Side-chain swaps in a minibinder against acylphosphatase

The target is acylphosphatase: MPTARFIVGGRVQGVCYRASAREQALALGVAGHAVNRRDGSVEVLACGEPAALDALERWLRQGPPAARVDTLSREDLPEQDLHGFHTA

The starting minibinder is: MKFSELSEEEREIRIESVRWGLSLLIRTGEGASDEEIVRIVLDMFVDDPDDEVMIELARAMVVLFLLYKRGEISEEELRRLFDEAIEEAKRKVQ

Computed backbone of the complex, before any changes:
Amino acid sequence: MPTARFIVGGRVQGVCYRASAREQALALGVAGHAVNRRDGSVEVLACGEPAALDALERWLRQGPPAARVDTLSREDLPEQDLHGFHTA
Amino acid sequence: MKFSELSEEEREIRIESVRWGLSLLIRTGEGASDEEIVRIVLDMFVDDPDDEVMIELARAMVVLFLLYKRGEISEEELRRLFDEAIEEAKRKVQ
């Protein structure tokens, strides 16, 4: 399955970003994870159909209401076979 | 950064996210075990184990959501009682 890594910067920790990203990913049939990084950013690994990854990216740029997304980078990775979407 | 260390503006932003998190829990938590609900709520809001205010809010959310899940209170009562917990938390930092 197509796979991408997103690094999301801004006010994205402590605002339900990871839990909301999980809800969106599950609704889109996207597997992977959302993880807080020590520098205050959130890493999202996403595995799914190209259109689903694009839709997830659009949501990641907005986030839940209390989030302020200042930056988002995307890196396409080799295809992977992941199951479920987890937060950490 | 602990809730008590935030500016008033930052505390209001955090409170908005906590209300959003309750709505997310109501939408997604019905099928979860009690243990899973505790883990979900702590993951949403508690980054610092010494953040007493956020831990108290997380505990209140868990207790009230479990009452709601068991049918002991309505969604309206859950939201109202949790709003009371939020107001109490705000008073503790002033």
């Amino acid at each position: 399955m197509p796979t991408a890594r997103f690094i999301v910067g801004g006010r994205v920790q402590g605002v339900c970003y990871r839990a909301s990203a999980r809800e969106q990913a599950l609704a889109l049939g996207v597997a992977g994870h959302a993880v807080n990084r020590r520098d205050g950013s959130v890493e999202v690994l996403a595995c799914g159909e190209p259109a689903a990854l694009d839709a997830l990216e659009r949501w990641l740029r907005q986030g839940p209401p209390a989030a302020r997304v200042d930056t988002l980078s995307r890196e396409d990775l080799p295809e992977q076979d992941l199951h479920g979407f987890h937060t950490a | 950064m602990k809730f008590s260390e935030l500016s008033e503006e930052e505390r209001e932003i955090r409170i908005e996210s906590v209300r959003w998190g309750l709505s997310l829990l109501i939408r997604t938590g019905e099928g979860a075990s009690d243990e899973e609900i505790v883990r979900i709520v702590l993951d949403m809001f508690v980054d610092d184990p010494d953040d007493e205010v956020m831990i108290e809010l997380a505990r209140a959310m868990v207790v009230l959501f479990l009452l709601y899940k068991r049918g002991e209170i309505s969604e309206e009562e859950l939201r109202r009682l949790f709003d009371e917990a939020i107001e109490e938390a705000k008073r503790k930092v002033q």

All structures and binding changes described here are computed predictions, not measurements.

1. The binder receives Ser17→Tyr, and the predicted outcome is a decline in binding. In the parent, Ser17 sits on helix 1, hydrogen-bonding to the backbone of target Gly14 and resting against target Val15. With tyrosine there, the model cannot place the binder with confidence. A serine this close to the target's backbone probably leaves too little room for an aromatic ring. The starting design remains the parent.

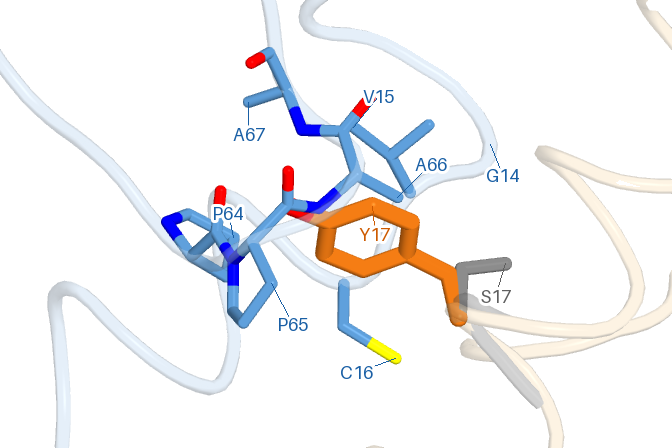
Ser17→Tyr is laid onto the parent's pose, with the old side chain gray, the new one orange, and target residues including Gly14, Val15 and Cys16 blue. Only one of the repeated predictions is pictured each time, with dashes for its possible hydrogen bonds; only those that persist from model to model count as bonds in the text.

2. Given Gly31→Asp/Ala32→Leu/Leu66→Arg, the binder is expected to bind about as well as before. In the parent, neither loop positions 31 and 32 nor position 66 on helix 3 keeps in touch with the target. The new Leu32 only grazes target Arg22, while binder Phe45 loses its packing against target Cys16. These small shifts appear to add up to little, and the swaps are not kept.

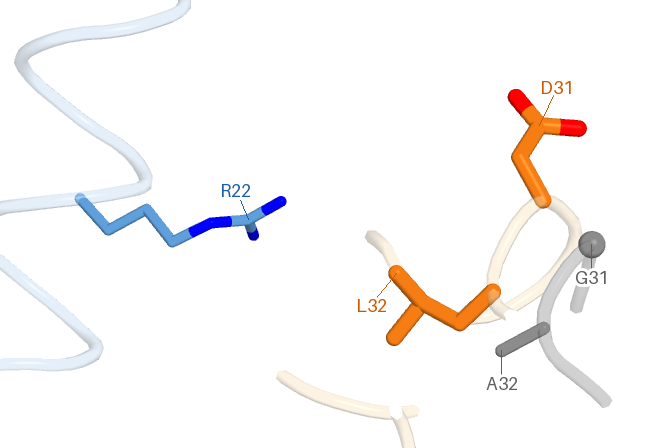
Ala32→Leu and Gly31→Asp are shown with target Arg22.

3. The predicted effect of Thr28→Ser/Ala32→Trp/Asp47→Glu is to strengthen binding. On helix 1, Thr28 only brushes target Glu23, whereas Ser28 packs against it and forms a hydrogen bond. Loop residue Asp47 lies at the edge of contact with target Gly14, Arg18 and Asn36; glutamate, one methylene longer, reaches the Gly14 backbone with a hydrogen bond. Trp32 makes only glancing contact with target Arg22, and binder Arg27 takes over from Leu24 in packing against target Glu23. The new hydrogen bonds are a plausible source of the gain, though no swap can be credited alone. This variant becomes the parent.

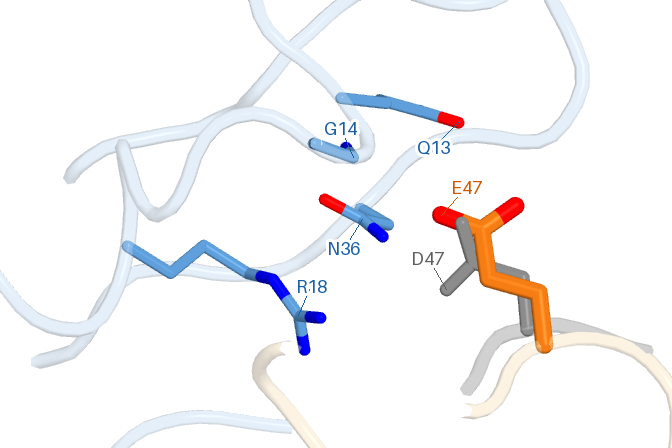
Asp47→Glu is shown with target Gln13, Gly14, Arg18 and Asn36.

4. Variant Trp20→Tyr/Leu24→Pro/Asp43→Thr, modelled against the target, shows a large loss in affinity. On the parent's helix 1, Trp20 lies against target Cys16, Pro64 and Pro65 and hydrogen-bonds to target Ser20, while Leu24 covers target Ala19 and Ser20. On helix 2, Asp43 makes a backbone hydrogen bond to target Arg18 and also bonds to target Thr87. The variant has no reliable bound structure. Tyrosine cannot reproduce the shape of an indole, proline disrupts helices and threonine removes a charge, so any of them could contribute. The parent stays.

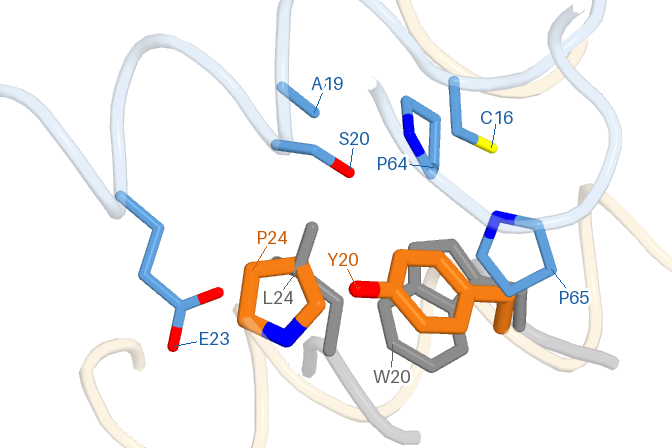
Trp20→Tyr and Leu24→Pro are shown with target Cys16, Ala19, Ser20, Glu23, Pro64 and Pro65.

5. Trp20→Ser/Leu24→Tyr/Trp32→Asp: a much worse binder, by prediction. Serine is far too small to span the target's Cys16, Pro64 and Pro65 as Trp20 does, and tyrosine adds bulk where Leu24 meets target Ala19 and Ser20. Binder Trp32 has only its faint contact with target Arg22 to lose. No convincing complex emerges, so the harm cannot be divided among the swaps, and all are dropped.

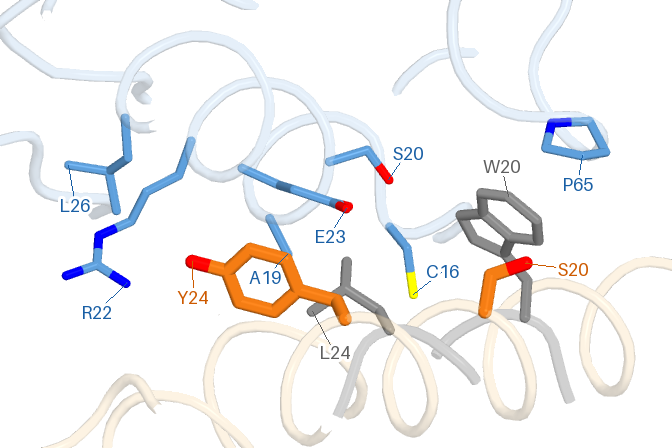
Leu24→Tyr and Trp20→Ser are shown with target residues including Cys16, Ala19, Ser20 and Pro65.

6. The binder receives Ile13→Asp/Met44→Leu/Glu47→Val, and the computed outcome is a steep decline in binding. In the parent, Ile13 on helix 1 leans on target Arg11, Met44 on helix 2 fits against target Cys16 and Ala19, and Glu47 bonds to the backbone of target Gly14. The variant's placement is uncertain. Aspartate offers little nonpolar surface, branched leucine may not fit where flexible methionine does, and valine's side chain cannot hydrogen-bond. Which matters most is unresolved, and the parent is retained.

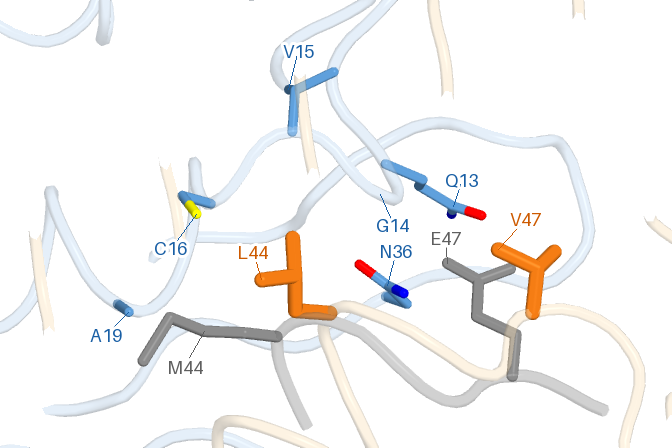
Met44→Leu and Glu47→Val are shown with target residues including Gly14, Cys16, Ala19 and Asn36.

7. Given Arg14→Val/Leu24→Phe/Ser28→Asn, the binder is expected to bind worse. All three lie on helix 1, where the parent's Arg14 skims target Gly14, Leu24 meets target Ala19 and Ser20, and Ser28 bonds to target Glu23. The model finds no dependable docking for the variant. Larger residues at 24 and 28 may crowd the target's helix, and valine is a poorer helix former than arginine, but these effects are not separated here. The swaps are discarded.

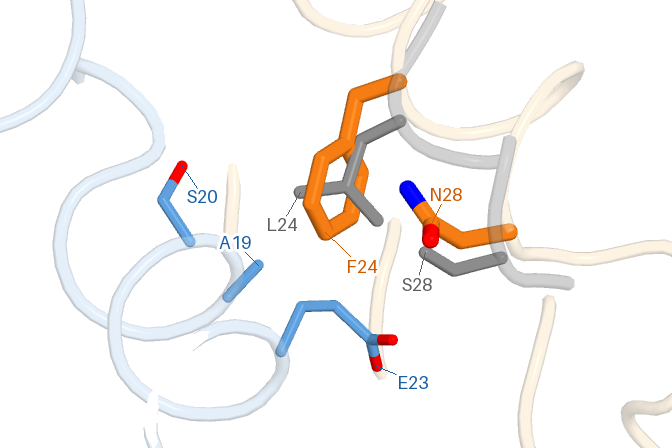
Leu24→Phe and Ser28→Asn are shown with target Ala19, Ser20 and Glu23.

8. The predicted effect of Gly21→Val is to weaken binding greatly. Gly21, on helix 1, only just touches target Cys16, yet with valine the binder no longer settles into a clear position. A glycine with little contact can mark a place where two surfaces approach too closely for a branched side chain, and that is the likely reading here. The parent keeps Gly21.

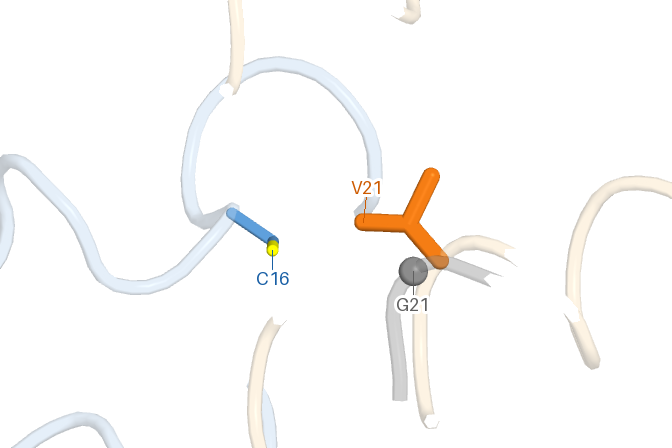
Gly21→Val is shown with target Cys16.

9. Variant Asp43→Phe, modelled against the target, shows a large loss in affinity. The parent's Asp43 ties helix 2 to target Arg18 through a backbone hydrogen bond and also bonds to target Thr87. The variant yields no trustworthy complex. Phenylalanine is bulky and has no polar group on its ring, so it probably suits this polar patch poorly. Asp43 stays.

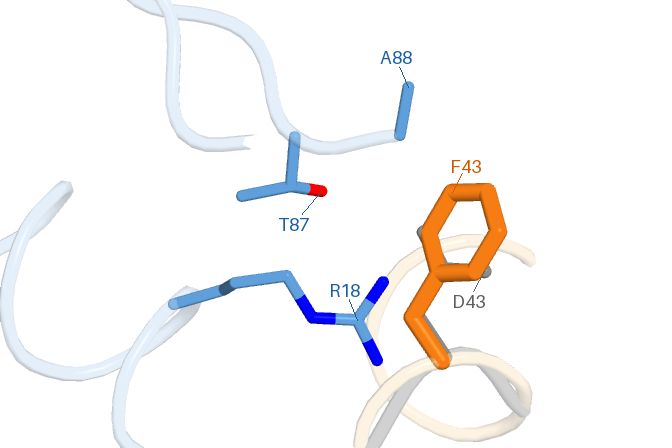
Asp43→Phe is shown with target Arg18, Thr87 and Ala88.

10. Leu24→Tyr: a far worse binder in the prediction. This isolates a swap from variant 5 and shows that it alone is enough to leave the binding mode uncertain. Leucine lies against Ala19 and Ser20, small residues on the target's helix, and a long, rigid phenol probably cannot fit in the same space. The parent is unchanged.

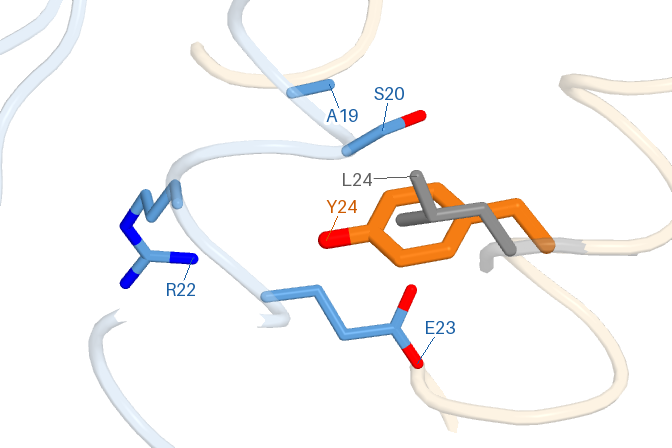
Leu24→Tyr is shown with target Ala19, Ser20, Arg22 and Glu23.

11. The binder receives Glu36→Arg, and the predicted outcome is a sharp decline in binding. In the parent, Glu36 on helix 2 forms a salt bridge with target Arg22. The variant cannot be docked with confidence. Reversing the charge would set one arginine opposite another, presumably turning attraction into repulsion. Glu36 is retained.

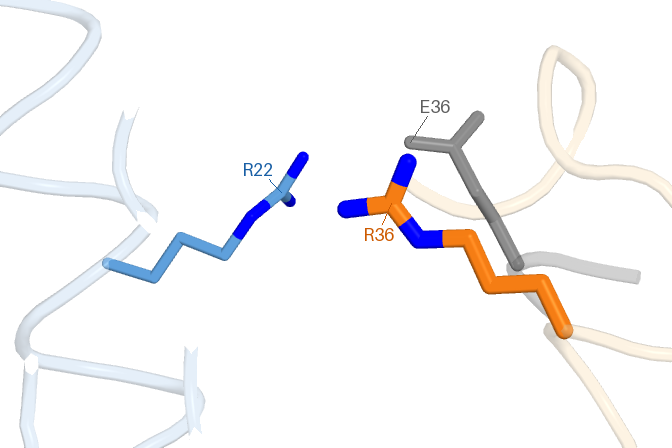
Glu36→Arg is shown with target Arg22.

12. Given Leu24→Pro, the binder is expected to bind far worse. Taken apart from its companions in variant 4, this swap still gives no well-defined complex. Proline lacks the amide hydrogen that a helix needs, so it may distort helix 1 as well as give up leucine's contact with target Ala19 and Ser20. The parent keeps Leu24.

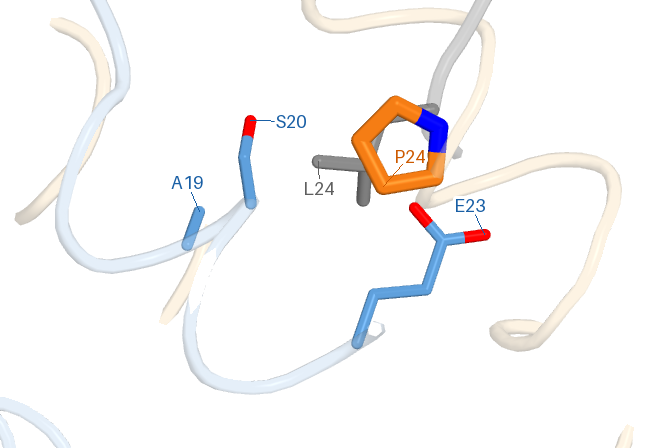
Leu24→Pro is shown with target Ala19, Ser20 and Glu23.

13. The computed effect of Ile40→Gln is to strengthen binding. On helix 2, Ile40 lightly touches target Ala19 and Arg22, and Gln40 just as lightly touches target Arg22 and Thr87. The clearer changes lie elsewhere: binder Asp43 gains a salt bridge with target Arg18, while binder Trp20 and Arg27 lose their packing against target Cys16 and Glu23, respectively. A flexible, polar residue may suit this rim better and help Asp43, one helical turn away, meet its partner. This variant becomes the parent.

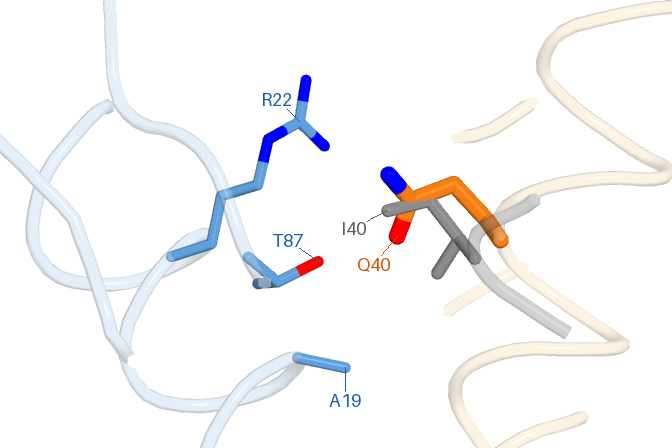
Ile40→Gln is shown with target Ala19, Arg22 and Thr87.

14. Variant Trp20→Met/Arg39→Gln/Met44→Leu, modelled against the target, shows a large loss in affinity. The parent's Arg39 on helix 2 has no lasting target contact, but Trp20 bonds to target Ser20 and lies against target Pro64 and Pro65, and Met44 covers target Cys16 and Ala19. No reliable arrangement is found for the variant. Losing the flat indole is a plausible cause, although Met44→Leu, also present in variant 6, could contribute. None of the swaps is kept.

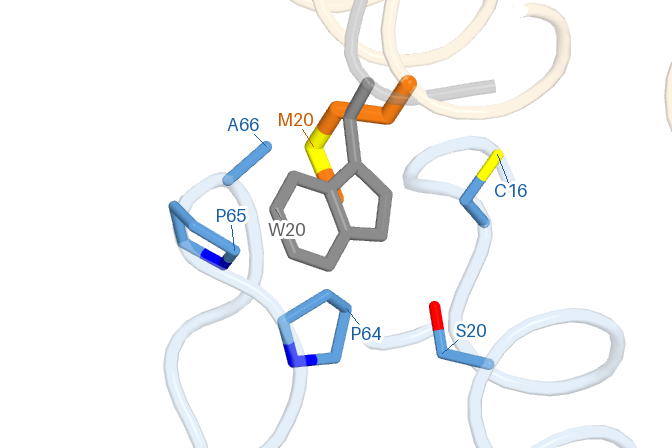
Trp20→Met is shown with target Cys16, Ser20, Pro64, Pro65 and Ala66.

15. Ser17→Gly: a much better binder, by prediction. The parent's Ser17 rests on target Val15, whereas glycine only brushes target Val15, Cys16 and Ala66. Around it, binder Arg14 now packs against target Gly14, and Trp20 regains target Cys16 as binder Phe45 loses it. Binder Glu47 trades its bond to the target's Gly14 backbone for a salt bridge with target Arg18. Glycine usually costs a helix some stability, but removing the side chain probably lets helix 1 sit more snugly against the target's loop. That reading also fits the decline with tyrosine in variant 1. This variant becomes the parent.

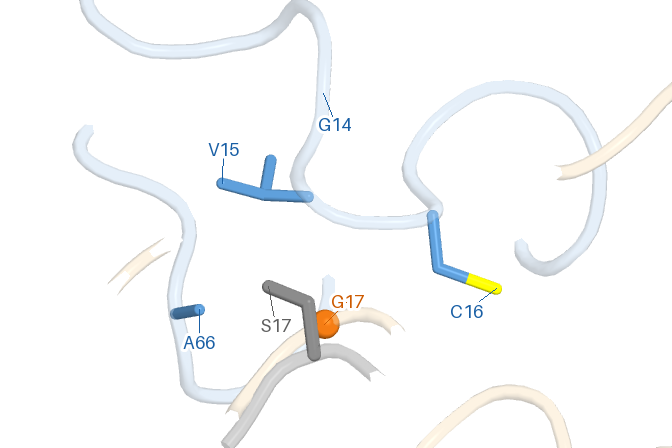
Ser17→Gly is shown with target Gly14, Val15, Cys16 and Ala66.

16. The binder receives Glu47→Ile, and the predicted outcome is a large decline in binding. Glu47 holds a salt bridge with target Arg18 and a hydrogen bond with target Asn36. Isoleucine can make neither, and lies against target Gln13 and Gly14 instead. This new packing appears to be a poor exchange for well-matched polar partners. The parent keeps Glu47.

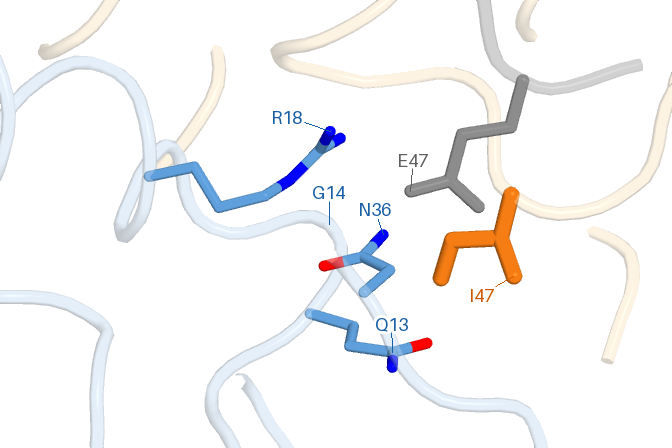
Glu47→Ile is shown with target Gln13, Gly14, Arg18 and Asn36.

17. Given Val38→Ala/Phe65→Tyr/Asp83→Glu, the binder is expected to bind much worse. These positions, on helices 2, 3 and 4, have no persistent contact with the target before or after. Even so, binder Glu47 gives up target Arg18 and Asn36 for the Gly14 backbone, and binder Leu24 gains contact with target Ser20. Altered packing within the binder may be passed on to the interface, though this variant cannot show which swap is responsible. The parent stands.

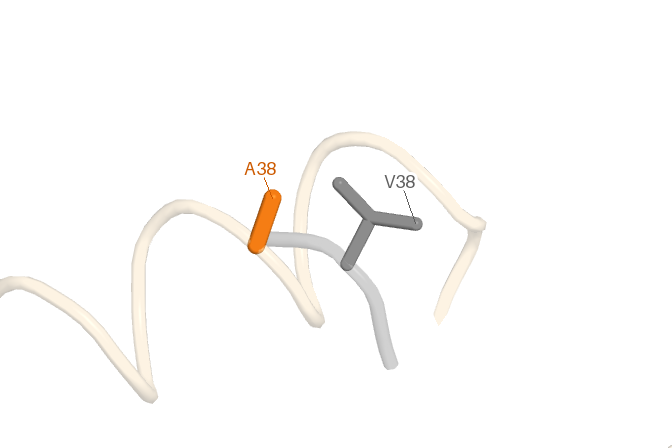
Val38→Ala is shown, with no target residue close enough to draw.

18. The predicted effect of Leu42→Arg/Phe65→Tyr/Leu66→Arg is to weaken binding greatly. Neither the old nor the new residues, on helices 2 and 3, steadily engage the target. Binder Glu47 again exchanges its salt bridge with target Arg18 for the Gly14 backbone, and Leu24 again picks up target Ser20. Putting charges in place of leucines could unsettle the helical bundle, but the variant also shares Phe65→Tyr with the previous one. The swaps are dropped.

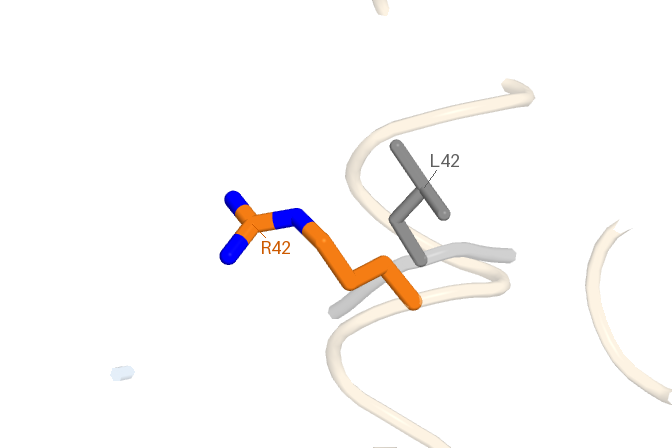
Leu42→Arg is shown, with no target residue near enough to appear.

19. Variant Phe65→Tyr, modelled against the target, shows a large loss in affinity. Neither ring on helix 3 keeps contact with the target, and the only interface change is added packing between binder Leu24 and target Ser20, so the contacts do not explain the result. The added hydroxyl may be poorly accommodated within the binder's fold. This swap could account for the losses in variants 17 and 18, although that does not make their other swaps harmless. Phe65 stays.

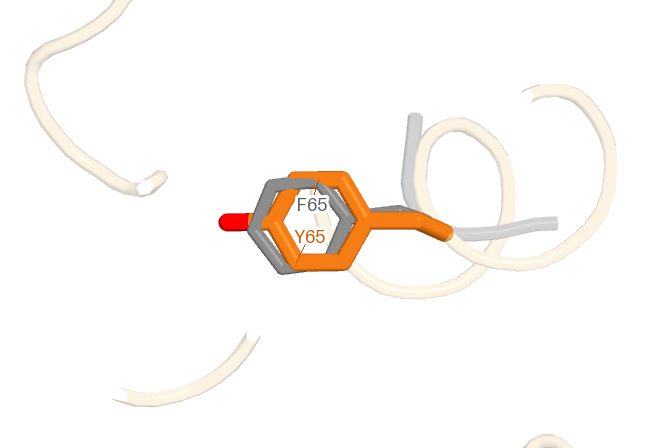
Phe65→Tyr is shown, with no target residue within drawing range.

The best design overall is variant 15, which carries Ser17→Gly/Thr28→Ser/Ala32→Trp/Ile40→Gln/Asp47→Glu. Its interface is modelled with confidence, and it is predicted to bind far better than the starting design.

Its sequence is: MKFSELSEEEREIRIEGVRWGLSLLIRSGEGWSDEEIVRQVLDMFVEDPDDEVMIELARAMVVLFLLYKRGEISEEELRRLFDEAIEEAKRKVQ

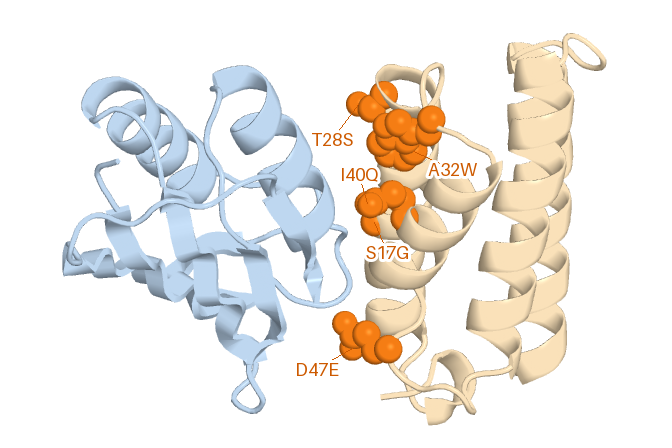
The whole final complex is shown with the target pale blue, the binder pale orange, and the side chains that differ from the start as orange spheres.

Against this target, the predictions favor a closely fitting, largely nonpolar center. Binder Trp20 supplies a broad ring for target Cys16, Pro64 and Pro65, plus a hydrogen bond to target Ser20. Binder Leu24 and Met44 place aliphatic side chains around target Ala19. Glycine is favored at binder positions 17 and 21, apparently because it allows a close approach. Further along helix 1, Ile13, Arg14 and Glu16 meet target Arg11, Gly14 and Ala66, respectively.

Around that center, the predictions favor complementary polar groups. Acidic side chains suit binder positions 43 and 47, near target Arg18, Thr87 and Asn36, and position 36, which pairs with target Arg22 in an earlier parent. Binder Arg27 and Ser28 offer target Glu23 a positive charge and a hydroxyl, and glutamine is preferred to isoleucine at binder position 40.

The predictions disfavor bulk at binder positions 17 and 21, tyrosine or proline at 24, a positive charge at 36, and hydrophobic replacements at 43 and 47. Every variant lacking Trp20 or Met44 also fares badly, though always with other swaps present. Finally, they favor keeping Phe65, where even one added hydroxyl away from the interface carries a large predicted cost in binding.